# Tuning a minibinder against ribosomal protein bS6

The target was small ribosomal subunit protein bS6 from the Patescibacteria group.

Target sequence: MNEAENNIKEYEMAYLLTPEIPEDRIDSEIAELKKLIVDGNGLVNQLGMPERRSLAYPVKKQNHAYFGVVYFDIEPEGLDKIKKALALHKKIIRYLILRKPVESARKKTETKQPSASQIPEQSFDQRLESLLKS

Starting minibinder: HYIEYSEEEEDRIIEEMLEEGAELALTARRRGVSKRETARAIFRAYREIAERYRASMELVRRALETFYHMMPGYIGEEDVEALLAEQ

The predicted pose of the binder on its target:
């Protein structure tokens, strides 16, 4: 069964950290984020330093945030664990996790599961088509 | 009238919007849908979510701008601005 052989997926997470973190402590916060992903049995592919940015509207009463993106591989079950940990994380004020669209799945080590995408993907094909016609 | 939600409730509604927007953006890119039409579809989806919660269109604006800033390359800033201005 193709799912059972390789269920690891690539993900991208954009995140906002509270600006209350002193600049000299950002490195330790990034290390903590990496540990959170590793604790879910994820592999961090890329994790750069976040940049301080103004927000278009206040988030958790903050007008600024440190914005960053982390790329990682993980099984879906580990992703659920990470999401639960993120929900309890006091310094991450917002995040968005996106499974990377690997249109070149054949060039990656992904085994044969071409687009046996989760049920949500199939549902979103119909959802998207409806929204485009509106 | 819309329901006035607490900040925590607004955040949860916005999280739902962002999650759906991410799935729509991935689907749109896979199907070769333009960034302009992708932004339009996401905007419409956010409006439907806001209507379901009887929530203010302000949450739609927040969610759409948040998505643009957090997921660069999936939709265009000019398209977001045009959609928000048309309302």
């Amino acid at each position: 069964m193709n799912e059972a052989e390789n269920n690891i997926k690539e993900y991208e997470m954009a995140y906002l950290l509270t600006p209350e973190i002193p600049e000299d402590r950002i490195d330790s916060e990034i290390a903590e984020l990496k540990k959170l992903i590793v604790d879910g049995n994820g592999l961090v592919n890329q994790l750069g330093m976040p940049e301080r940015r103004s927000l278009a509207y206040p988030v958790k009463k903050q007008n600024h945030a440190y914005f960053g993106v982390v790329y990682f591989d993980i099984e879906p079950e580990g992703l659920d664990k990470i999401k639960k940990a993120l929900a309890l994380h006091k310094k991450i004020i917002r995040y968005l996790i996106l499974r990377k669209p690997v249109e070149s799945a054949r060039k990656k080590t992904e085994t044969k599961q071409p687009s046996a995408s989760q049920i949500p993907e199939q549902s979103f094909d119909q959802r998207l088509e409806s929204l485009l016609k509106s | 009238h819309y329901i006035e939600y607490s900040e925590e409730e607004e955040d949860r509604i916005i999280e739902e919007m962002l999650e759906e927007g991410a799935e729509l953006a991935l689907t749109a890119r896979r199907r070769g849908v333009s960034k302009r039409e992708t932004a339009r579809a996401i905007f419409r989806a956010y409006r439907e979510i806001a209507e379901r919660y009887r929530a203010s269109m302000e949450l739609v604006r927040r969610a759409l701008e948040t998505f643009y800033h957090m997921m660069p390359g999936y939709i265009g800033e000019e398209d977001v601005e045009a959609l928000l201005a048309e309302q």

Nothing here was measured in an experiment; the structures and the effects on binding are all computational predictions.

## Trial 1: E7L and M70Q

Binder residue E7, in helix 1, only grazed the target's K61. M70, in helix 3, nestled among target strand residues A14, Y15, F67, R94, Y95 and L96. With E7L and M70Q, the design ranked lower than the starting sequence, which remained the baseline.

The variant could not be placed reliably on the target. A polar amide probably suited this largely hydrophobic patch less well than methionine, though E7L may have contributed.

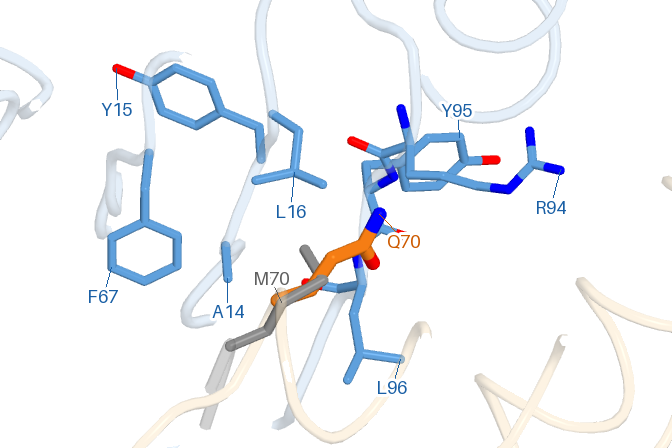
M70Q, with the old side chain in gray, the new one in orange and target residues, including A14, F67 and L96, in blue. Throughout, dashed lines are the polar contacts of just the one model drawn; the text goes by what most predictions agree on, which may be fewer bonds.

## Trial 2: G76D

G76D put a negative charge in a binder loop, where the glycine had no lasting contact with the target. The ranking hardly moved, and the mutation was not kept. The modelled complex was too uncertain to show what the aspartate touched.

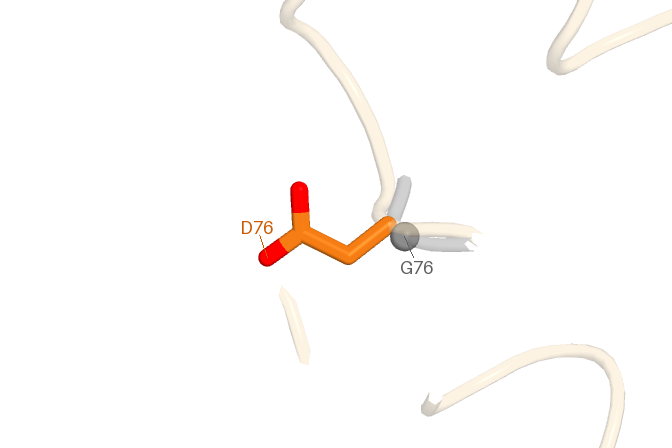
G76D, with no target residue near enough to be drawn.

## Trial 3: I14M, T66Y and M70I

The binder's I14 brushed target Y57 and R94, its T66 hydrogen-bonded to Y57, and its M70 lay against the target's strands. Together, I14M, T66Y and M70I were predicted to impair binding, so the baseline stood.

No dependable structure emerged. A bulky tyrosine may have broken the hydrogen bond, or branched isoleucine may have fitted less well than flexible methionine.

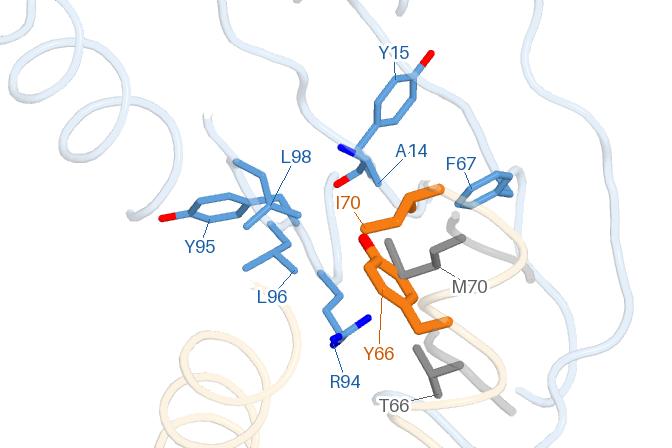
M70I and T66Y beside target residues including F67, R94, L96 and L98.

## Trial 4: E23V and M70D

E23V replaced a helix 1 glutamate that rested against target F124, while M70D changed the methionine facing target A14, F67 and L96. The pair ranked lower and was dropped.

The new contacts were unclear. Burying a carboxylate among nonpolar groups is usually costly, which made D70 a plausible cause, though not necessarily the only one.

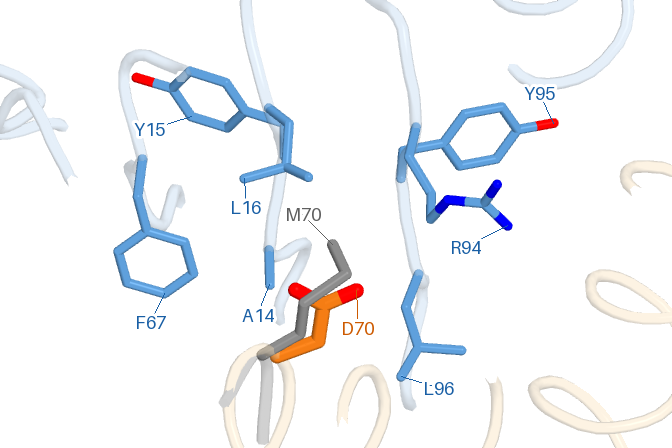
M70D, overlaid on the earlier design's pose, with target residues including A14, F67 and L96.

## Trial 5: E23V

On its own, E23V changed just the binder glutamate next to target F124. This too was predicted to impair binding, and it was discarded.

Without a trustworthy model of the complex, contacts could not explain the result. Valine branches close to the backbone and is a relatively poor helix former, which may have mattered here.

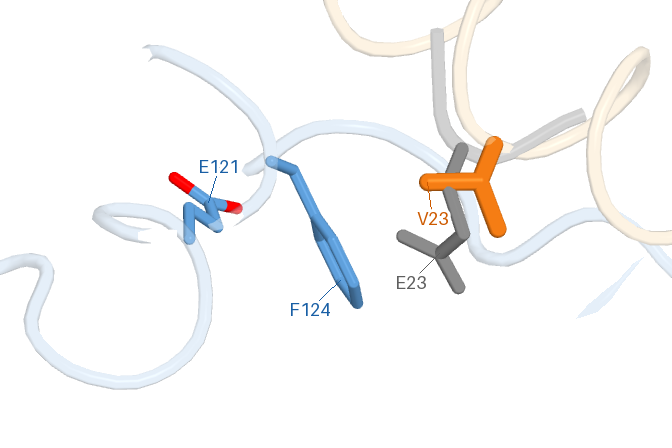
E23V near target E121 and F124.

## Trial 6: L18Y and E23F

L18Y and E23F added aromatic rings to helix 1, where the binder's L18 had touched target L96 and its E23 had touched target F124. The variant ranked below the baseline and was set aside.

Its position on the target was uncertain. Either rigid ring may have been too bulky for the space available.

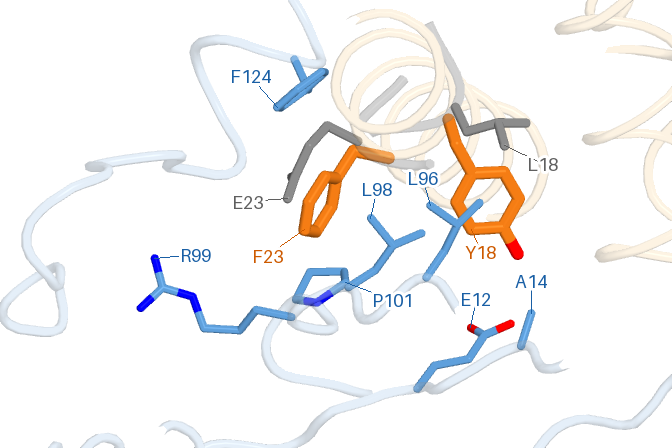
E23F and L18Y with target residues including L96, L98 and F124.

## Trial 7: E7Q and D11T

E7Q and D11T removed two negative charges from the binder. E7 had been at the fringe of target K61, while D11 formed a salt bridge with target R94. The mutations were predicted to impair binding, leaving the baseline in place.

There was no reliable structure to inspect, but neutral threonine cannot form a salt bridge, so losing that pairing was a likely cost.

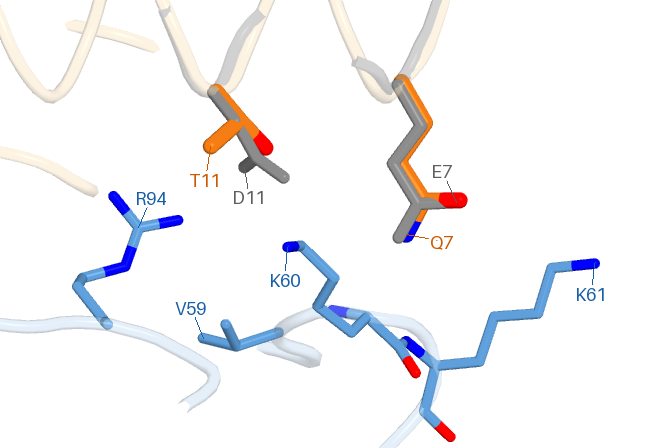
D11T and E7Q, overlaid on the earlier design's pose, with target V59, K60, K61 and R94.

## Trial 8: D11E and T66E

D11E lengthened the binder acid paired with target R94, and T66E replaced the threonine hydrogen-bonded to target Y57. This design ranked higher and became the baseline.

Both E11 and E66 formed salt bridges with target R94, while the binder's M70 lost contact with target Y15. Engaging the arginine from two helices may have secured this end of the interface, although neither mutation was tested alone.

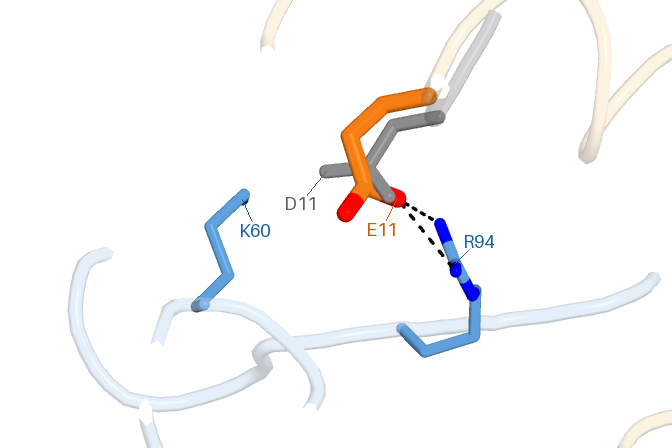
D11E with target K60 and R94.

## Trial 9: L24E, A41E and A45D

The binder's L24 sat against target helix residues F124, R127, L128 and L131. From binder helix 2, A41 just reached target L128, L131 and L132, and A45 touched L131. Introducing L24E, A41E and A45D lowered the ranking, and none was retained.

The binding arrangement was unresolved. Three acids were probably a poor match for a leucine-rich surface, and they may also have repelled one another.

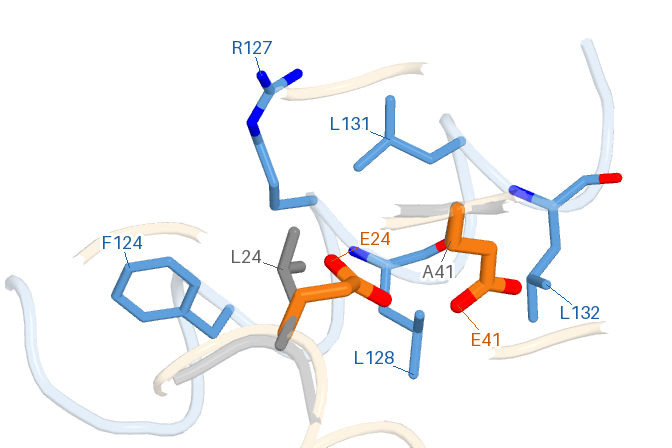
L24E and A41E, overlaid on the earlier design's pose, with target F124, R127, L128, L131 and L132.

## Trial 10: A41V and E51R

A41V enlarged the alanine that skimmed target L128, L131 and L132, and E51R reversed a binder charge with no stable target partner. Predicted binding was essentially unchanged, so the baseline stayed.

V41 fitted against those leucines, while R51 remained unengaged. Binder R31 gained contact with target L128, but binder R44 stopped packing against target L131, so gains and losses may have cancelled.

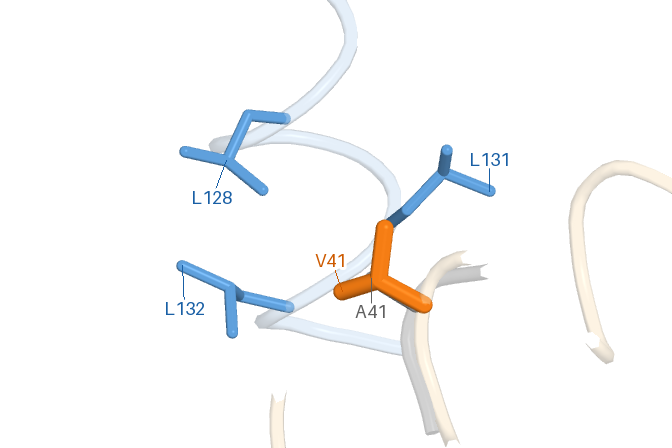
A41V with target L128, L131 and L132.

## Trial 11: H69A

In binder helix 3, H69 made a backbone hydrogen bond with target R53. Trimming it with H69A was predicted to improve binding, and the mutation joined the baseline.

The alanine only lightly touched target R53 and F67. Its neighbor M70 gained contact with target L16, while binder T27 lost target F124. Removing the ring may have let helix 3 settle better against the strands, and alanine also favors helices.

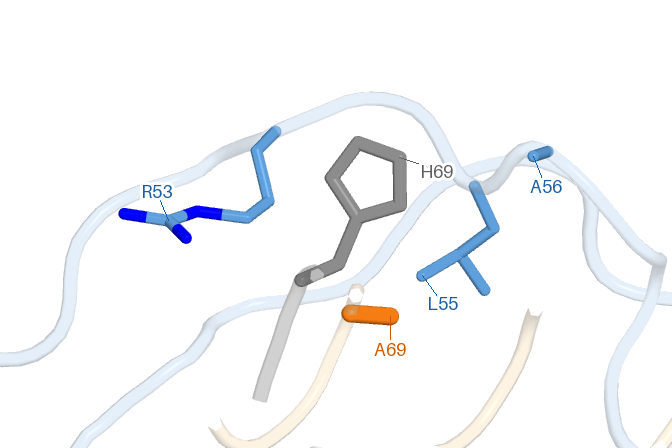
H69A with target R53, L55 and A56.

## Trial 12: E10K, A41V and E65R

The binder's E10 had no persistent target contact, A41 grazed the target's helical leucines, and E65 leaned on target A56 and Y57. With E10K, A41V and E65R, the design ranked far higher, and all three were carried forward.

V41 again met target L128, L131 and L132, R65 lay against target Y57, and K10 found no partner. Binder Y68 gained target A56 and Y57, and binder E23 gained L98, while binder R62 and M71 lost Y57 and L98, respectively.

Since A41V had brought no gain alongside E51R, the benefit may have depended on the charge reversals, the earlier H69A, or the combination.

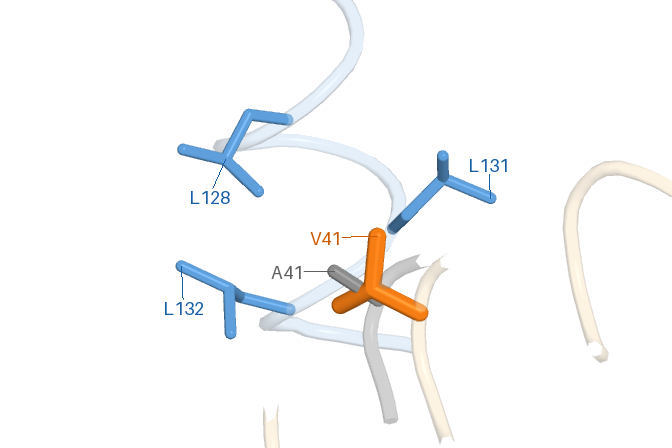
A41V beside the target leucines L128, L131 and L132.

## Trial 13: H1N, G76D and A85E

H1N, G76D and A85E altered the binder's N-terminus, a loop and helix 4, all at residues without consistent target contacts. The variant ranked about level with the baseline and was not adopted.

None of the new side chains engaged the target either, which probably explained the indifference despite a few contact changes elsewhere.

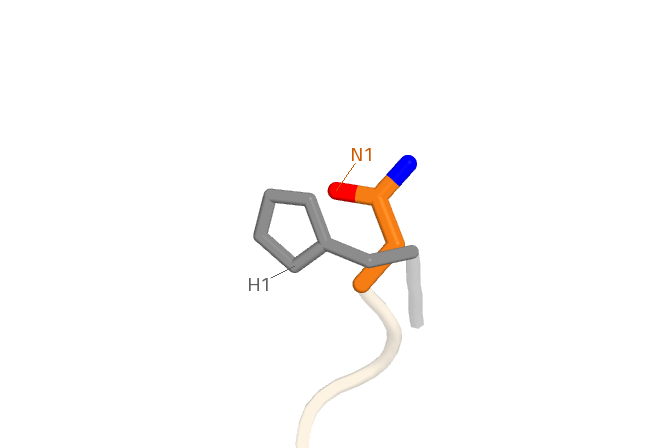
H1N, with no target residue close enough to appear.

## Trial 14: E23M

The binder's E23 now touched both L98 and F124 on the target. E23M made little difference to predicted binding, so glutamate stayed.

Methionine kept the F124 contact but not the one with L98. Given the result for valine, a long, helix-friendly side chain may have mattered more here than charge.

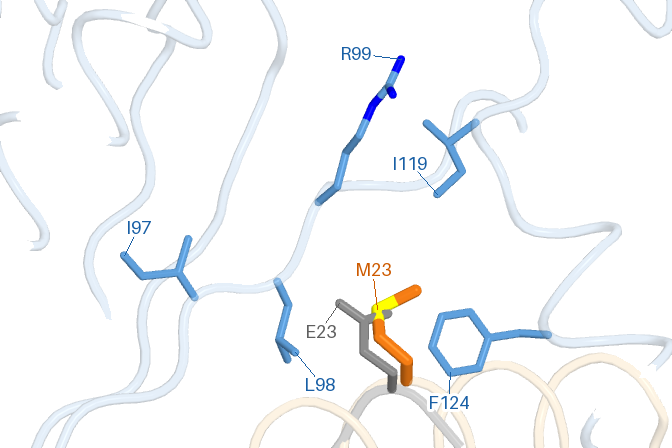
E23M with target residues including L98, I119 and F124.

## Trial 15: L18W, A22L and A28W

L18W, A22L and A28W enlarged three helix 1 residues that contacted target R94, L98 and L128, respectively. The result ranked far lower, and the baseline held.

The new side chains kept those partners, and W18 and L22 also reached target L96. However, binder L24 lost target R127 and L128, and binder T27 lost target D125. The added bulk may have wedged helix 1 away from the target's helix.

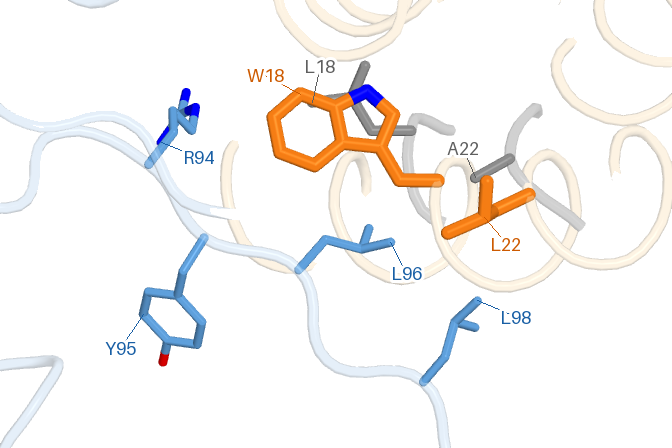
A22L and L18W with target R94, Y95, L96 and L98.

## Trial 16: E11L

E11L put a hydrophobic residue in place of a binder glutamate salt-bridged to target R94. It was predicted to impair binding and was not kept.

Leucine made only glancing contact with the arginine. A new salt bridge from binder E19 to target K83 apparently did not compensate. In line with trial 7, position 11 seemed to need an acid.

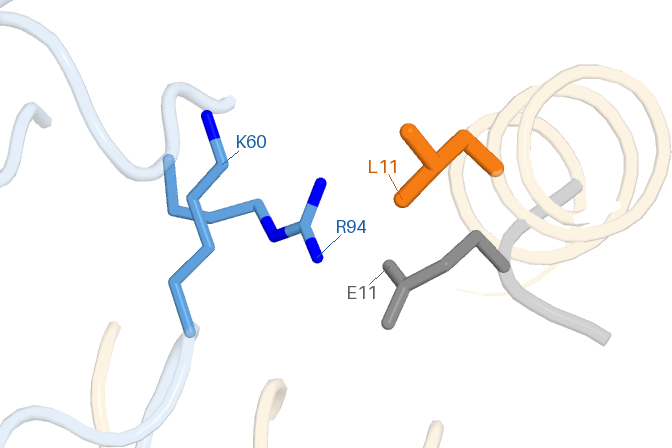
E11L with target K60 and R94.

## Trial 17: L24A

L24A shortened the binder leucine seated among target F124, R127, L128 and L131. This single mutation ranked far below the baseline, so leucine remained.

Alanine held none of those contacts, and the binder shifted on the target. Its E11 and E15 picked up target K60, while its E23 lost target L98 and F124. L24 therefore appeared to be a hydrophobic anchor that also positioned its neighbors.

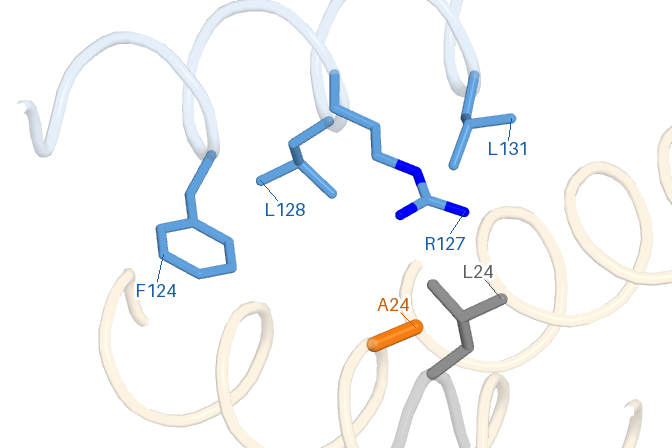
L24A with target F124, R127, L128 and L131.

## Trial 18: E19D, R30K and R65M

On the binder, E19 lightly touched target K83 and L96, R30 formed a salt bridge with target D125, and R65 rested on target Y57. E19D, R30K and R65M together were predicted to impair binding greatly, and they were left out.

D19 only grazed target L96, and K30 paired with target E121 instead. M65 contacted target A56 and Y57, while binder Y68 lost both. The redirected salt bridge or the rearranged loop packing could have been responsible, but the trial did not separate the mutations.

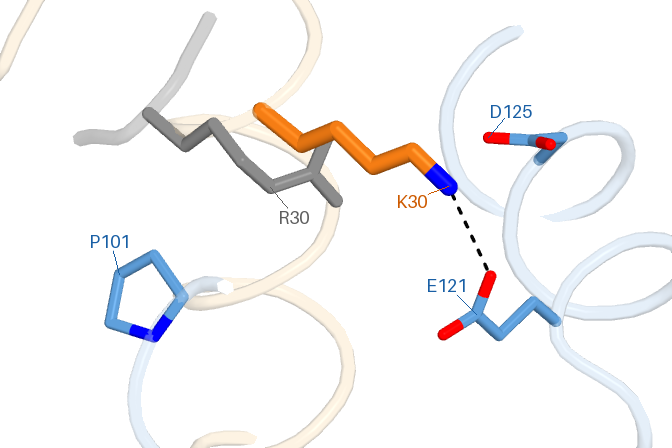
R30K with target P101, E121 and D125.

## The final design

The best design came from trial 12 and ranked far higher than the start. It carried E10K, D11E, A41V, E65R, T66E and H69A, and its interface was predicted with confidence.

Final sequence: HYIEYSEEEKERIIEEMLEEGAELALTARRRGVSKRETARVIFRAYREIAERYRASMELVRRALREFYAMMPGYIGEEDVEALLAEQ

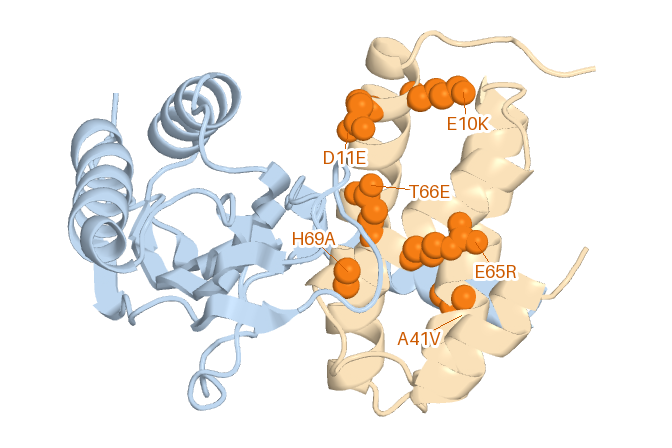
The whole final complex, with the target in pale blue, the binder in pale orange and side chains that differ from the start as orange spheres.

## What bS6 wants from a binder

The predictions favored hydrophobic cover for the target's helix at F124, L128, L131 and L132. Binder L24 had the clearest support, surrounded by small nonpolar residues at 28, 41 and 45. On the target's strands, the favored design kept a flexible methionine at binder position 70, although its replacements were only tested alongside other mutations. Next door at 69, alanine was preferred to histidine.

Charge pairing complemented this packing. Target R94 was best served by an acid at binder position 11, joined in the final model by E15 and E66. Binder R30 and R65 met target D125 and Y57, respectively, though neither was tested alone. Binder position 23 accepted a long side chain, either glutamate or methionine.

The predictions argued against shrinking binder L24, removing the acid at 11 or placing valine at 23. Less directly, the combined mutations warned against acids facing the target's helical leucines, polar residues at 70 and extra bulk along the contact face of helix 1.